Engineer: The target is a DinB superfamily protein from Microbacterium sp. RU33B: MTVSYATIDEMRAIVDAFAALSWPAPKSDAVAIGERLGWTLRLELESGLEYATALSFGRTPASILLDDDHLAQATIHVSSRIDEDDPAQVAELDLAYDDVRSILTGILADPARTRRGSSPKTSWDLSNGGRLAVAHLGFVVAIIVIQERYAAVERAEERRGVSEDEYPGSED
The starting binder is a nanobody, numbered sequentially along its chain: QVQLVESGGGLVQPGGRLRLSCAASGFTSRIFIMQWYRQSPGTERELVAAIKIGTGSADYGDSVKGRFTISRDNAKTTVYLEMNSLKPEDTATYYCSAADSSMYYWGRGTQVTVSS

Analyst: Every structure and binding effect here is a computational prediction, not a measurement.

Engineer: Does glycine in place of Phe32, in CDR1, make the binder stick better?

Analyst: No, predicted binding is far worse. The ring rests against the target's Leu65, Ala72 and Tyr150, and without it no reliable pose emerges. That hydrophobic patch probably needs covering, so the starting design remains the parent.

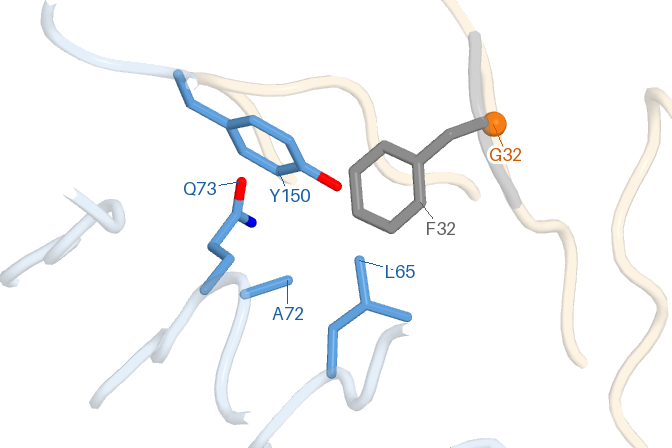
Glycine in place of Phe32 near the target's Leu65, Ala72 and Tyr150, with the old side chain gray, the new residue orange and the target's residues blue. Only one of the repeated predictions is pictured each time, with dashes for its possible hydrogen bonds; only those that persist from model to model count as bonds in the text.

Engineer: Does glycine in place of Tyr104, in CDR3, reduce affinity?

Analyst: Yes, predicted affinity falls sharply. Tyrosine lies against the target's Leu65 and Thr75, whereas glycine only grazes Gln73, and the binder's Lys52 loses its hydrogen bond to the target's Leu66 backbone. Removing the side chain may leave a gap and loosen the loop.

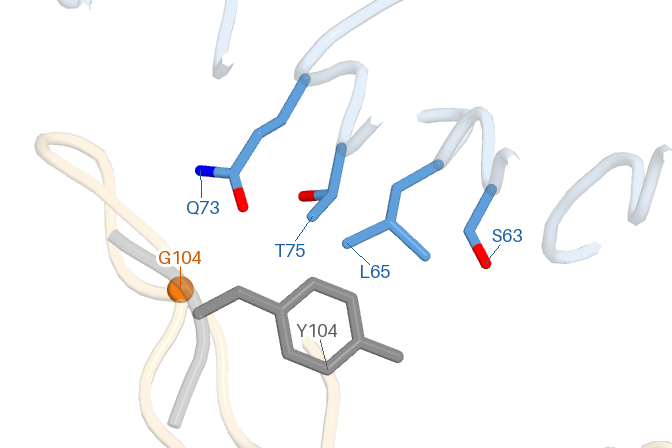
Glycine in place of Tyr104, with the target's Leu65, Gln73 and Thr75.

Engineer: Should arginine in place of Asp59, in CDR2, go into affinity maturation?

Analyst: No, it is predicted to undermine binding severely. Aspartate touches the target's Leu45 and Glu46 and hydrogen-bonds to the Glu46 backbone and Ser47. Arginine would remove the like-charge pairing with Glu46, yet it yields no dependable pose. That close bonding network probably cannot accommodate it.

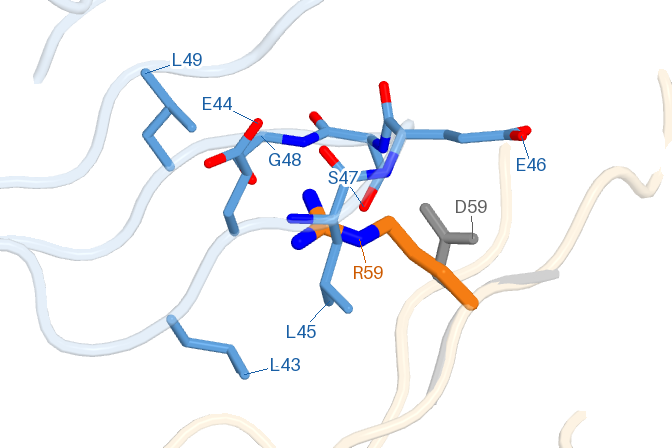
Arginine in place of Asp59, overlaid on the parent's pose beside the target's Leu45, Glu46 and Ser47.

Engineer: With asparagine in place of Ser57 and leucine in place of Ser101, is binding tighter or looser?

Analyst: Tighter, in the prediction, so this becomes the parent. In CDR3, leucine keeps serine's contact with the target's Tyr150 and also reaches Val153. Position 57, in CDR2, makes no lasting contact either way, and the binder's Gln39 loses a hydrogen bond to the target's Arg81. The extra hydrophobic contact may help, but neither mutation is isolated.

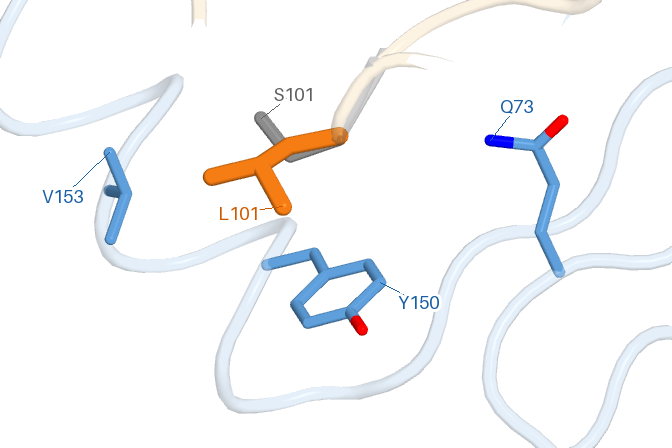
Leucine in place of Ser101, with the target's Tyr150 and Val153.

Engineer: Do asparagine in place of Asp59 and isoleucine in place of Met103 improve binding?

Analyst: No, modelled binding is much worse, and the parent stands. The complex no longer has a trustworthy pose. Asparagine alters the CDR2 hydrogen-bond network, while branched isoleucine replaces a flexible CDR3 side chain touching the target's Lys121 and Ala135. Either could be responsible.

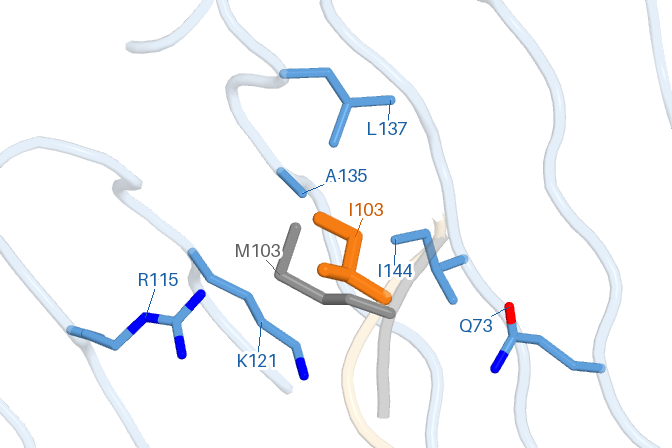
Isoleucine in place of Met103, overlaid on the parent's pose near the target's Lys121 and Ala135.

Engineer: Does isoleucine in place of Phe32 lower affinity?

Analyst: No, computed affinity is about unchanged, and the mutation is not kept. Of the ring's three target partners, isoleucine retains only Tyr150, but the binder's Leu101 gains contacts with the target's Gln73 and Glu154. Hydrophobic bulk here seems sufficient without a ring.

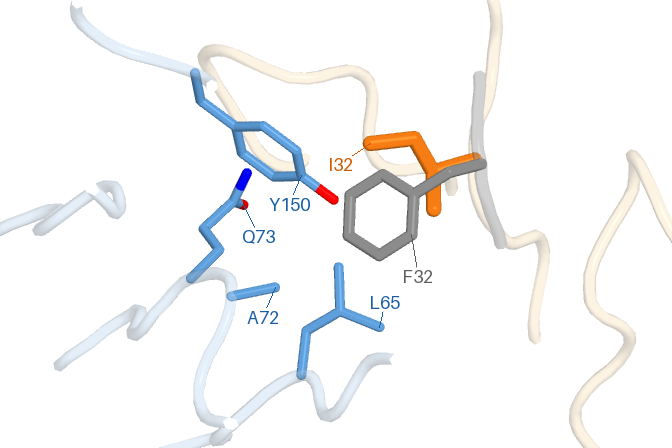
Isoleucine in place of Phe32, with the target's Leu65, Ala72 and Tyr150.

Engineer: Should tyrosine in place of Phe32 and alanine in place of Lys52 go forward?

Analyst: No, together they are predicted to damage binding badly. No convincing pose remains. Tyrosine brings a hydroxyl to a largely hydrophobic patch, and alanine removes the CDR2 side chain that touches the target's Ser47 and bonds to its Leu66 backbone. The trial cannot separate these effects.

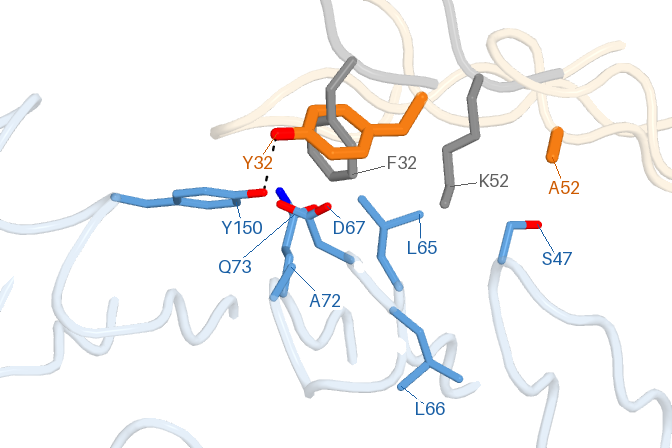
Tyrosine in place of Phe32 and alanine in place of Lys52, with the target's Ser47, Leu65, Leu66 and Tyr150.

Engineer: Is binding tighter or looser with histidine in place of Phe32 and isoleucine in place of Asp100?

Analyst: Far looser, by prediction, so both are dropped. The pose becomes uncertain. Histidine is more polar than phenylalanine, and isoleucine may disturb CDR3 where the Asp100 backbone bonds to the target's Gln73. Neither can be blamed alone.

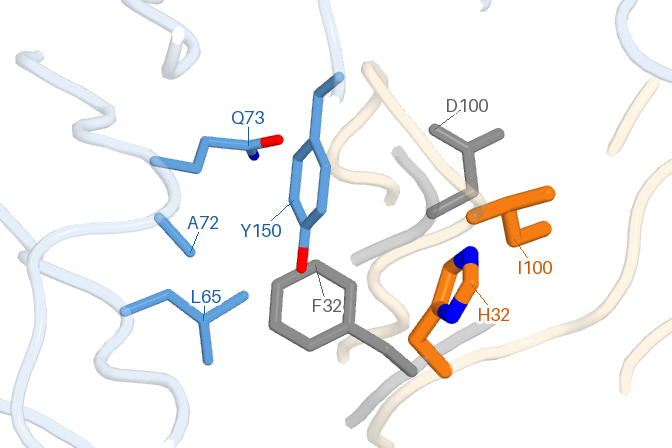
Histidine in place of Phe32 and isoleucine in place of Asp100, with the target's Leu65, Gln73 and Tyr150.

Engineer: Does glycine in place of Met103 help the binder stick?

Analyst: No, expected binding is far weaker. Methionine's contacts with the target's Lys121 and Ala135 give way to no reliable pose. This position probably needs a side chain to engage the target or steady CDR3.

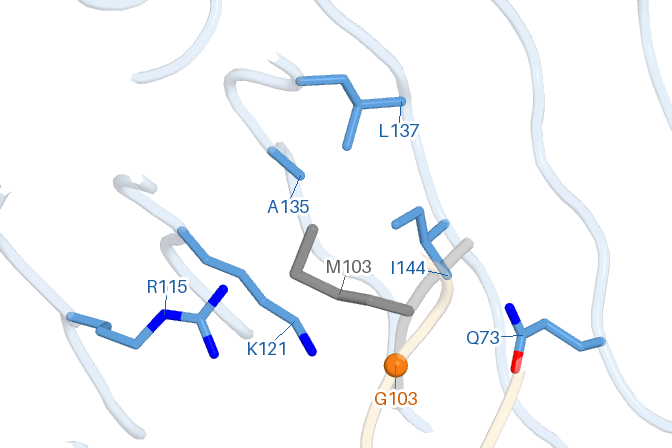
Glycine in place of Met103, with the target's Arg115, Lys121 and Ala135.

Engineer: Do valine in place of Leu101 and glycine in place of Ser102 reduce affinity?

Analyst: No, predicted affinity holds about level, and the parent stays. Valine keeps the target's Tyr150 but loses Val153. Glycine gives up serine's hydrogen bond to the target's Glu154, keeps the backbone bond to Lys121 and adds one to Gln73. The binder's Arg30 also gains a salt bridge to the target's Glu157, so gains may offset losses.

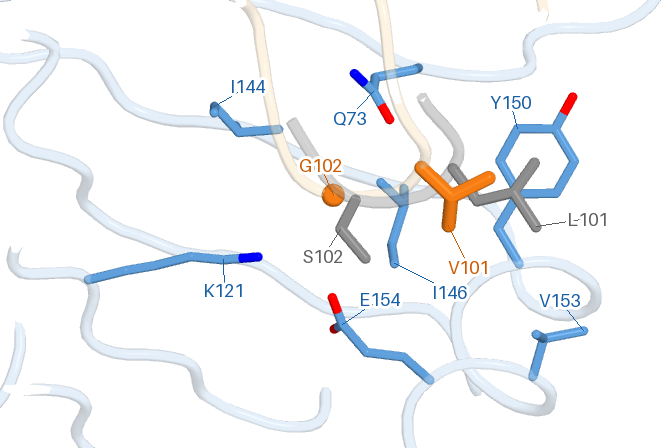
Valine in place of Leu101 and glycine in place of Ser102, with the target's Lys121, Tyr150 and Glu154.

Engineer: Does glutamine in place of Ala50, in CDR2, belong in affinity maturation?

Analyst: No, it is predicted to weaken binding. Alanine hardly reaches the target's Ser47, while glutamine hydrogen-bonds to it. However, the binder's Asp59 loses its bond to the target's Glu46 backbone, and the binder's Phe32 and Glu44 lose contacts too. The larger residue may nudge the binder out of position.

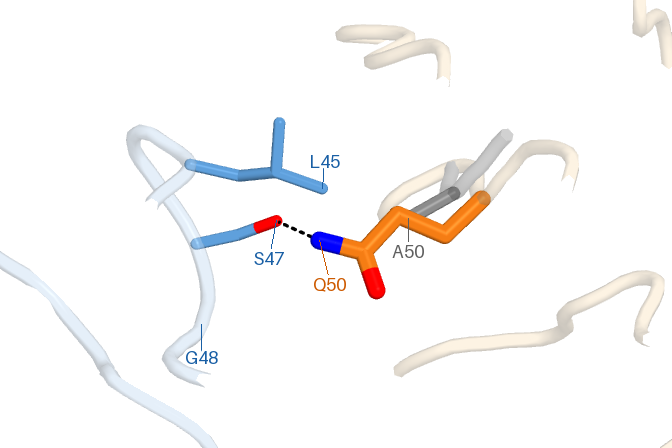
Glutamine in place of Ala50, with the target's Leu45, Ser47 and Gly48.

Engineer: Do phenylalanine in place of Ala50 and asparagine in place of Asp59 tighten or loosen binding?

Analyst: They loosen it greatly in the model, and neither is kept. No credible pose is found. Both sit by the target's Ser47, where a ring could crowd the loop and an amide could upset aspartate's hydrogen bonds. Their separate effects are unknown.

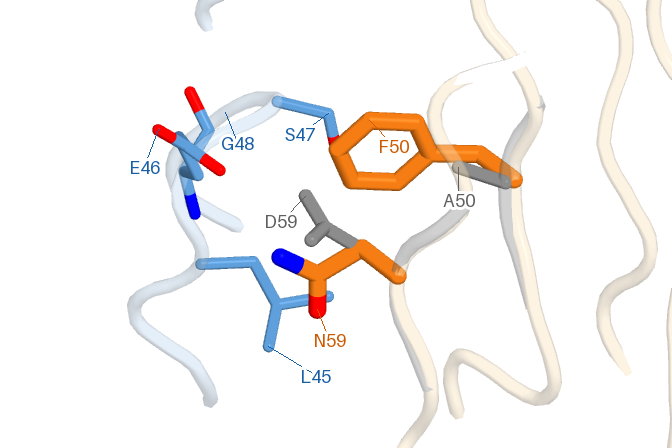
Phenylalanine in place of Ala50 and asparagine in place of Asp59, overlaid on the parent's pose by the target's Glu46 and Ser47.

Engineer: Does leucine in place of Asp100 improve binding?

Analyst: No, computed binding worsens. The backbone bond to the target's Gln73 survives, but the binder's Met103 and Tyr104 lose touch with the target's Lys121 and Thr75, respectively. Aspartate may help indirectly by shaping CDR3.

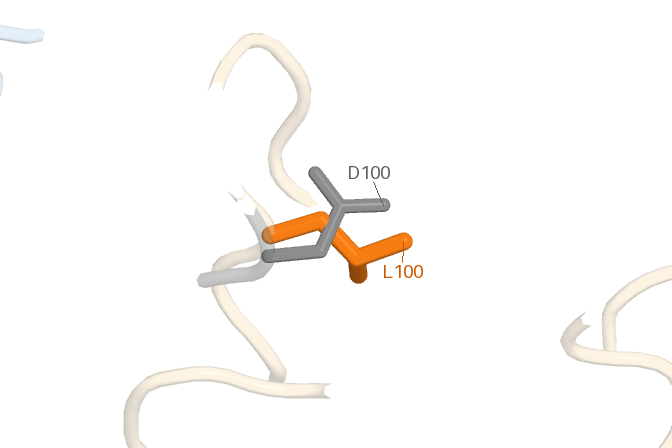
Leucine in place of Asp100, with no target residue near enough to draw.

Engineer: Does leucine in place of Tyr104 cost affinity?

Analyst: No, it raises predicted affinity, making this the new parent. Tyrosine's contacts with the target's Leu65 and Thr75 give way to a backbone bond to Gln73, while the binder's Lys52 and Met103 each lose a contact. That hardly explains the gain. Given the glycine result, a medium-sized hydrophobic residue may simply fit best.

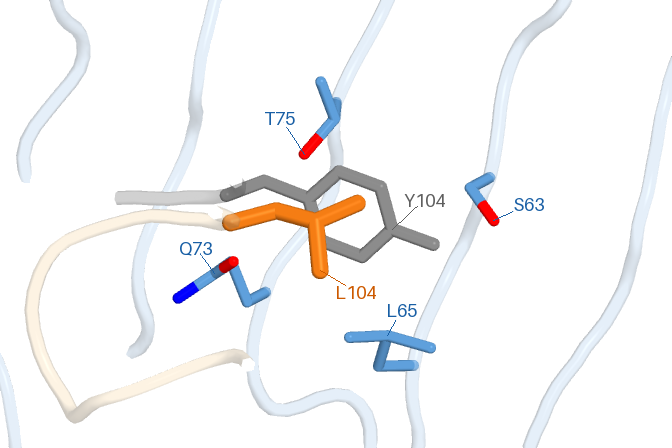
Leucine in place of Tyr104, with the target's Leu65, Gln73 and Thr75.

Engineer: Should threonine in place of Leu101 go forward?

Analyst: It is optional, as predicted binding barely changes, and the parent keeps leucine. Threonine holds the target's Tyr150 but loses Val153, suggesting that the latter contact matters little. The binder's Arg30 also comes near the target's like-charged Arg149.

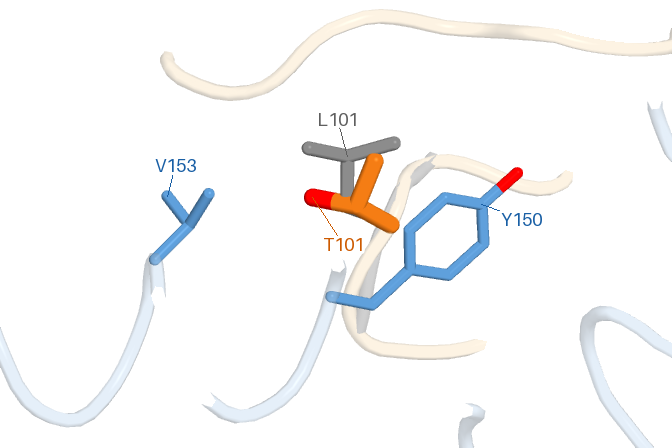
Threonine in place of Leu101, with the target's Tyr150 and Val153.

Engineer: Is binding tighter or looser with phenylalanine in place of Arg30 and glutamate in place of Lys52?

Analyst: Much looser, in the prediction, so both are discarded. No dependable pose results. Arg30, in CDR1, has no stable target contact in the parent, while Lys52 touches the target's Ser47. Glutamate there could be repelled by the target's nearby Glu46, Asp67 and Asp68, though it is not tested alone.

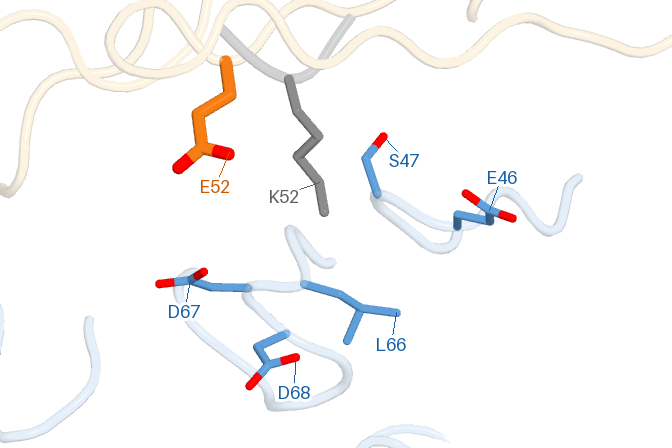
Glutamate in place of Lys52, with the target's Glu46, Ser47, Asp67 and Asp68.

Engineer: Do threonine in place of Leu101 and aspartate in place of Met103 make the binder stick better?

Analyst: Yes, predicted binding improves, and both enter the parent. Methionine touches only the target's Ile144 by this stage, whereas aspartate forms salt bridges with Arg115 and Lys121, plus a backbone bond to Gln73. The binder's Glu44 also pairs with the target's Arg81. Threonine alone is neutral, so aspartate's charge pairing probably drives the gain.

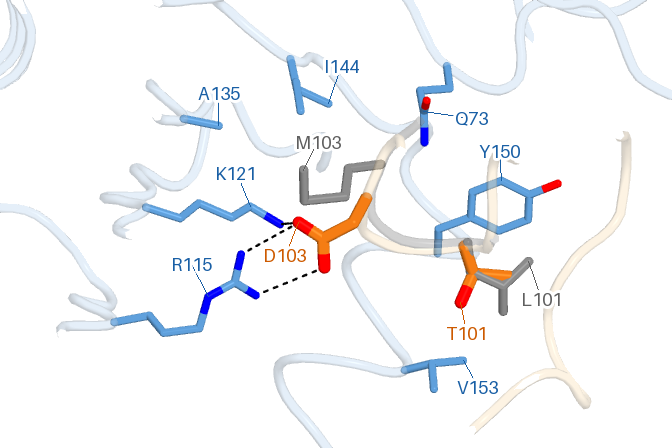
Threonine in place of Leu101 and aspartate in place of Met103, with the target's Arg115, Lys121 and Tyr150.

Engineer: Do alanine in place of Met34 and leucine in place of Ser102 reduce affinity?

Analyst: Yes, modelled affinity drops, so the parent stays. Leucine keeps the backbone bond to the target's Lys121 but merely touches Glu154, which serine hydrogen-bonds. Position 34, in CDR1, has no steady target contact, though shrinking it could unsettle that loop, and the binder's Phe32 does lose the target's Tyr150. Either mutation may contribute.

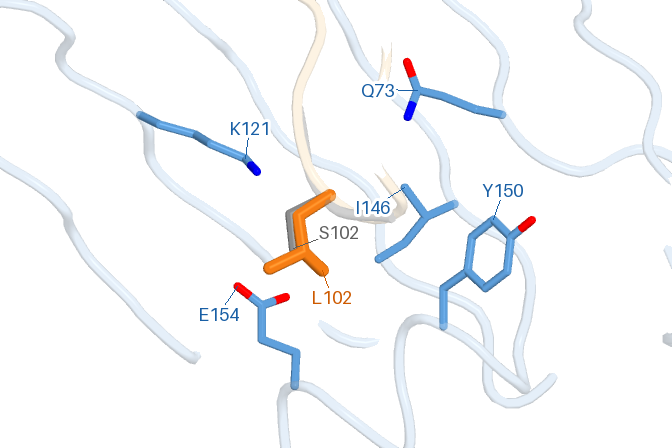
Leucine in place of Ser102, with the target's Lys121, Tyr150 and Glu154.

Engineer: Which design is best overall?

Analyst: The one carrying Asn57, Thr101, Asp103 and Leu104, which has a confidently modelled interface and is predicted to bind far better than the start: QVQLVESGGGLVQPGGRLRLSCAASGFTSRIFIMQWYRQSPGTERELVAAIKIGTGNADYGDSVKGRFTISRDNAKTTVYLEMNSLKPEDTATYYCSAADTSDLYWGRGTQVTVSS

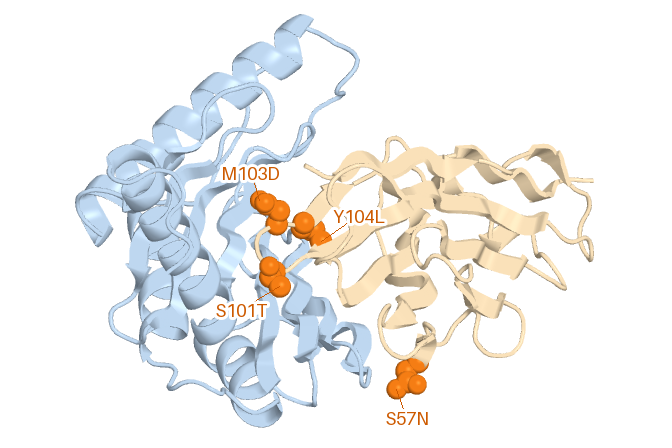
The final complex, with the target pale blue, the binder pale orange and side chains that differ from the start as orange spheres.

Engineer: What does this target want from a binder?

Analyst: The predictions favor hydrophobic bulk at binder position 32, by the target's Tyr150, and small Ala50 with Asp59 at the target's Glu46–Ser47 loop. Lys52 is worth keeping, though it is only changed in pairs.

In CDR3, they favor Asp100, aspartate at 103 facing the target's Arg115 and Lys121, and leucine at 104 by its Thr75. Position 101 accepts leucine or threonine, and small residues look safest at 102. Unmutated framework residues complete the interface, including the binder's Tyr37 against the target's Glu50, Trp106 against Phe139, and Arg108 against Glu84 and Asp85.

They disfavor glycine at binder positions 32, 103 or 104, arginine at 59, leucine at 100 and added bulk at 50, even when that bulk brings a new hydrogen bond.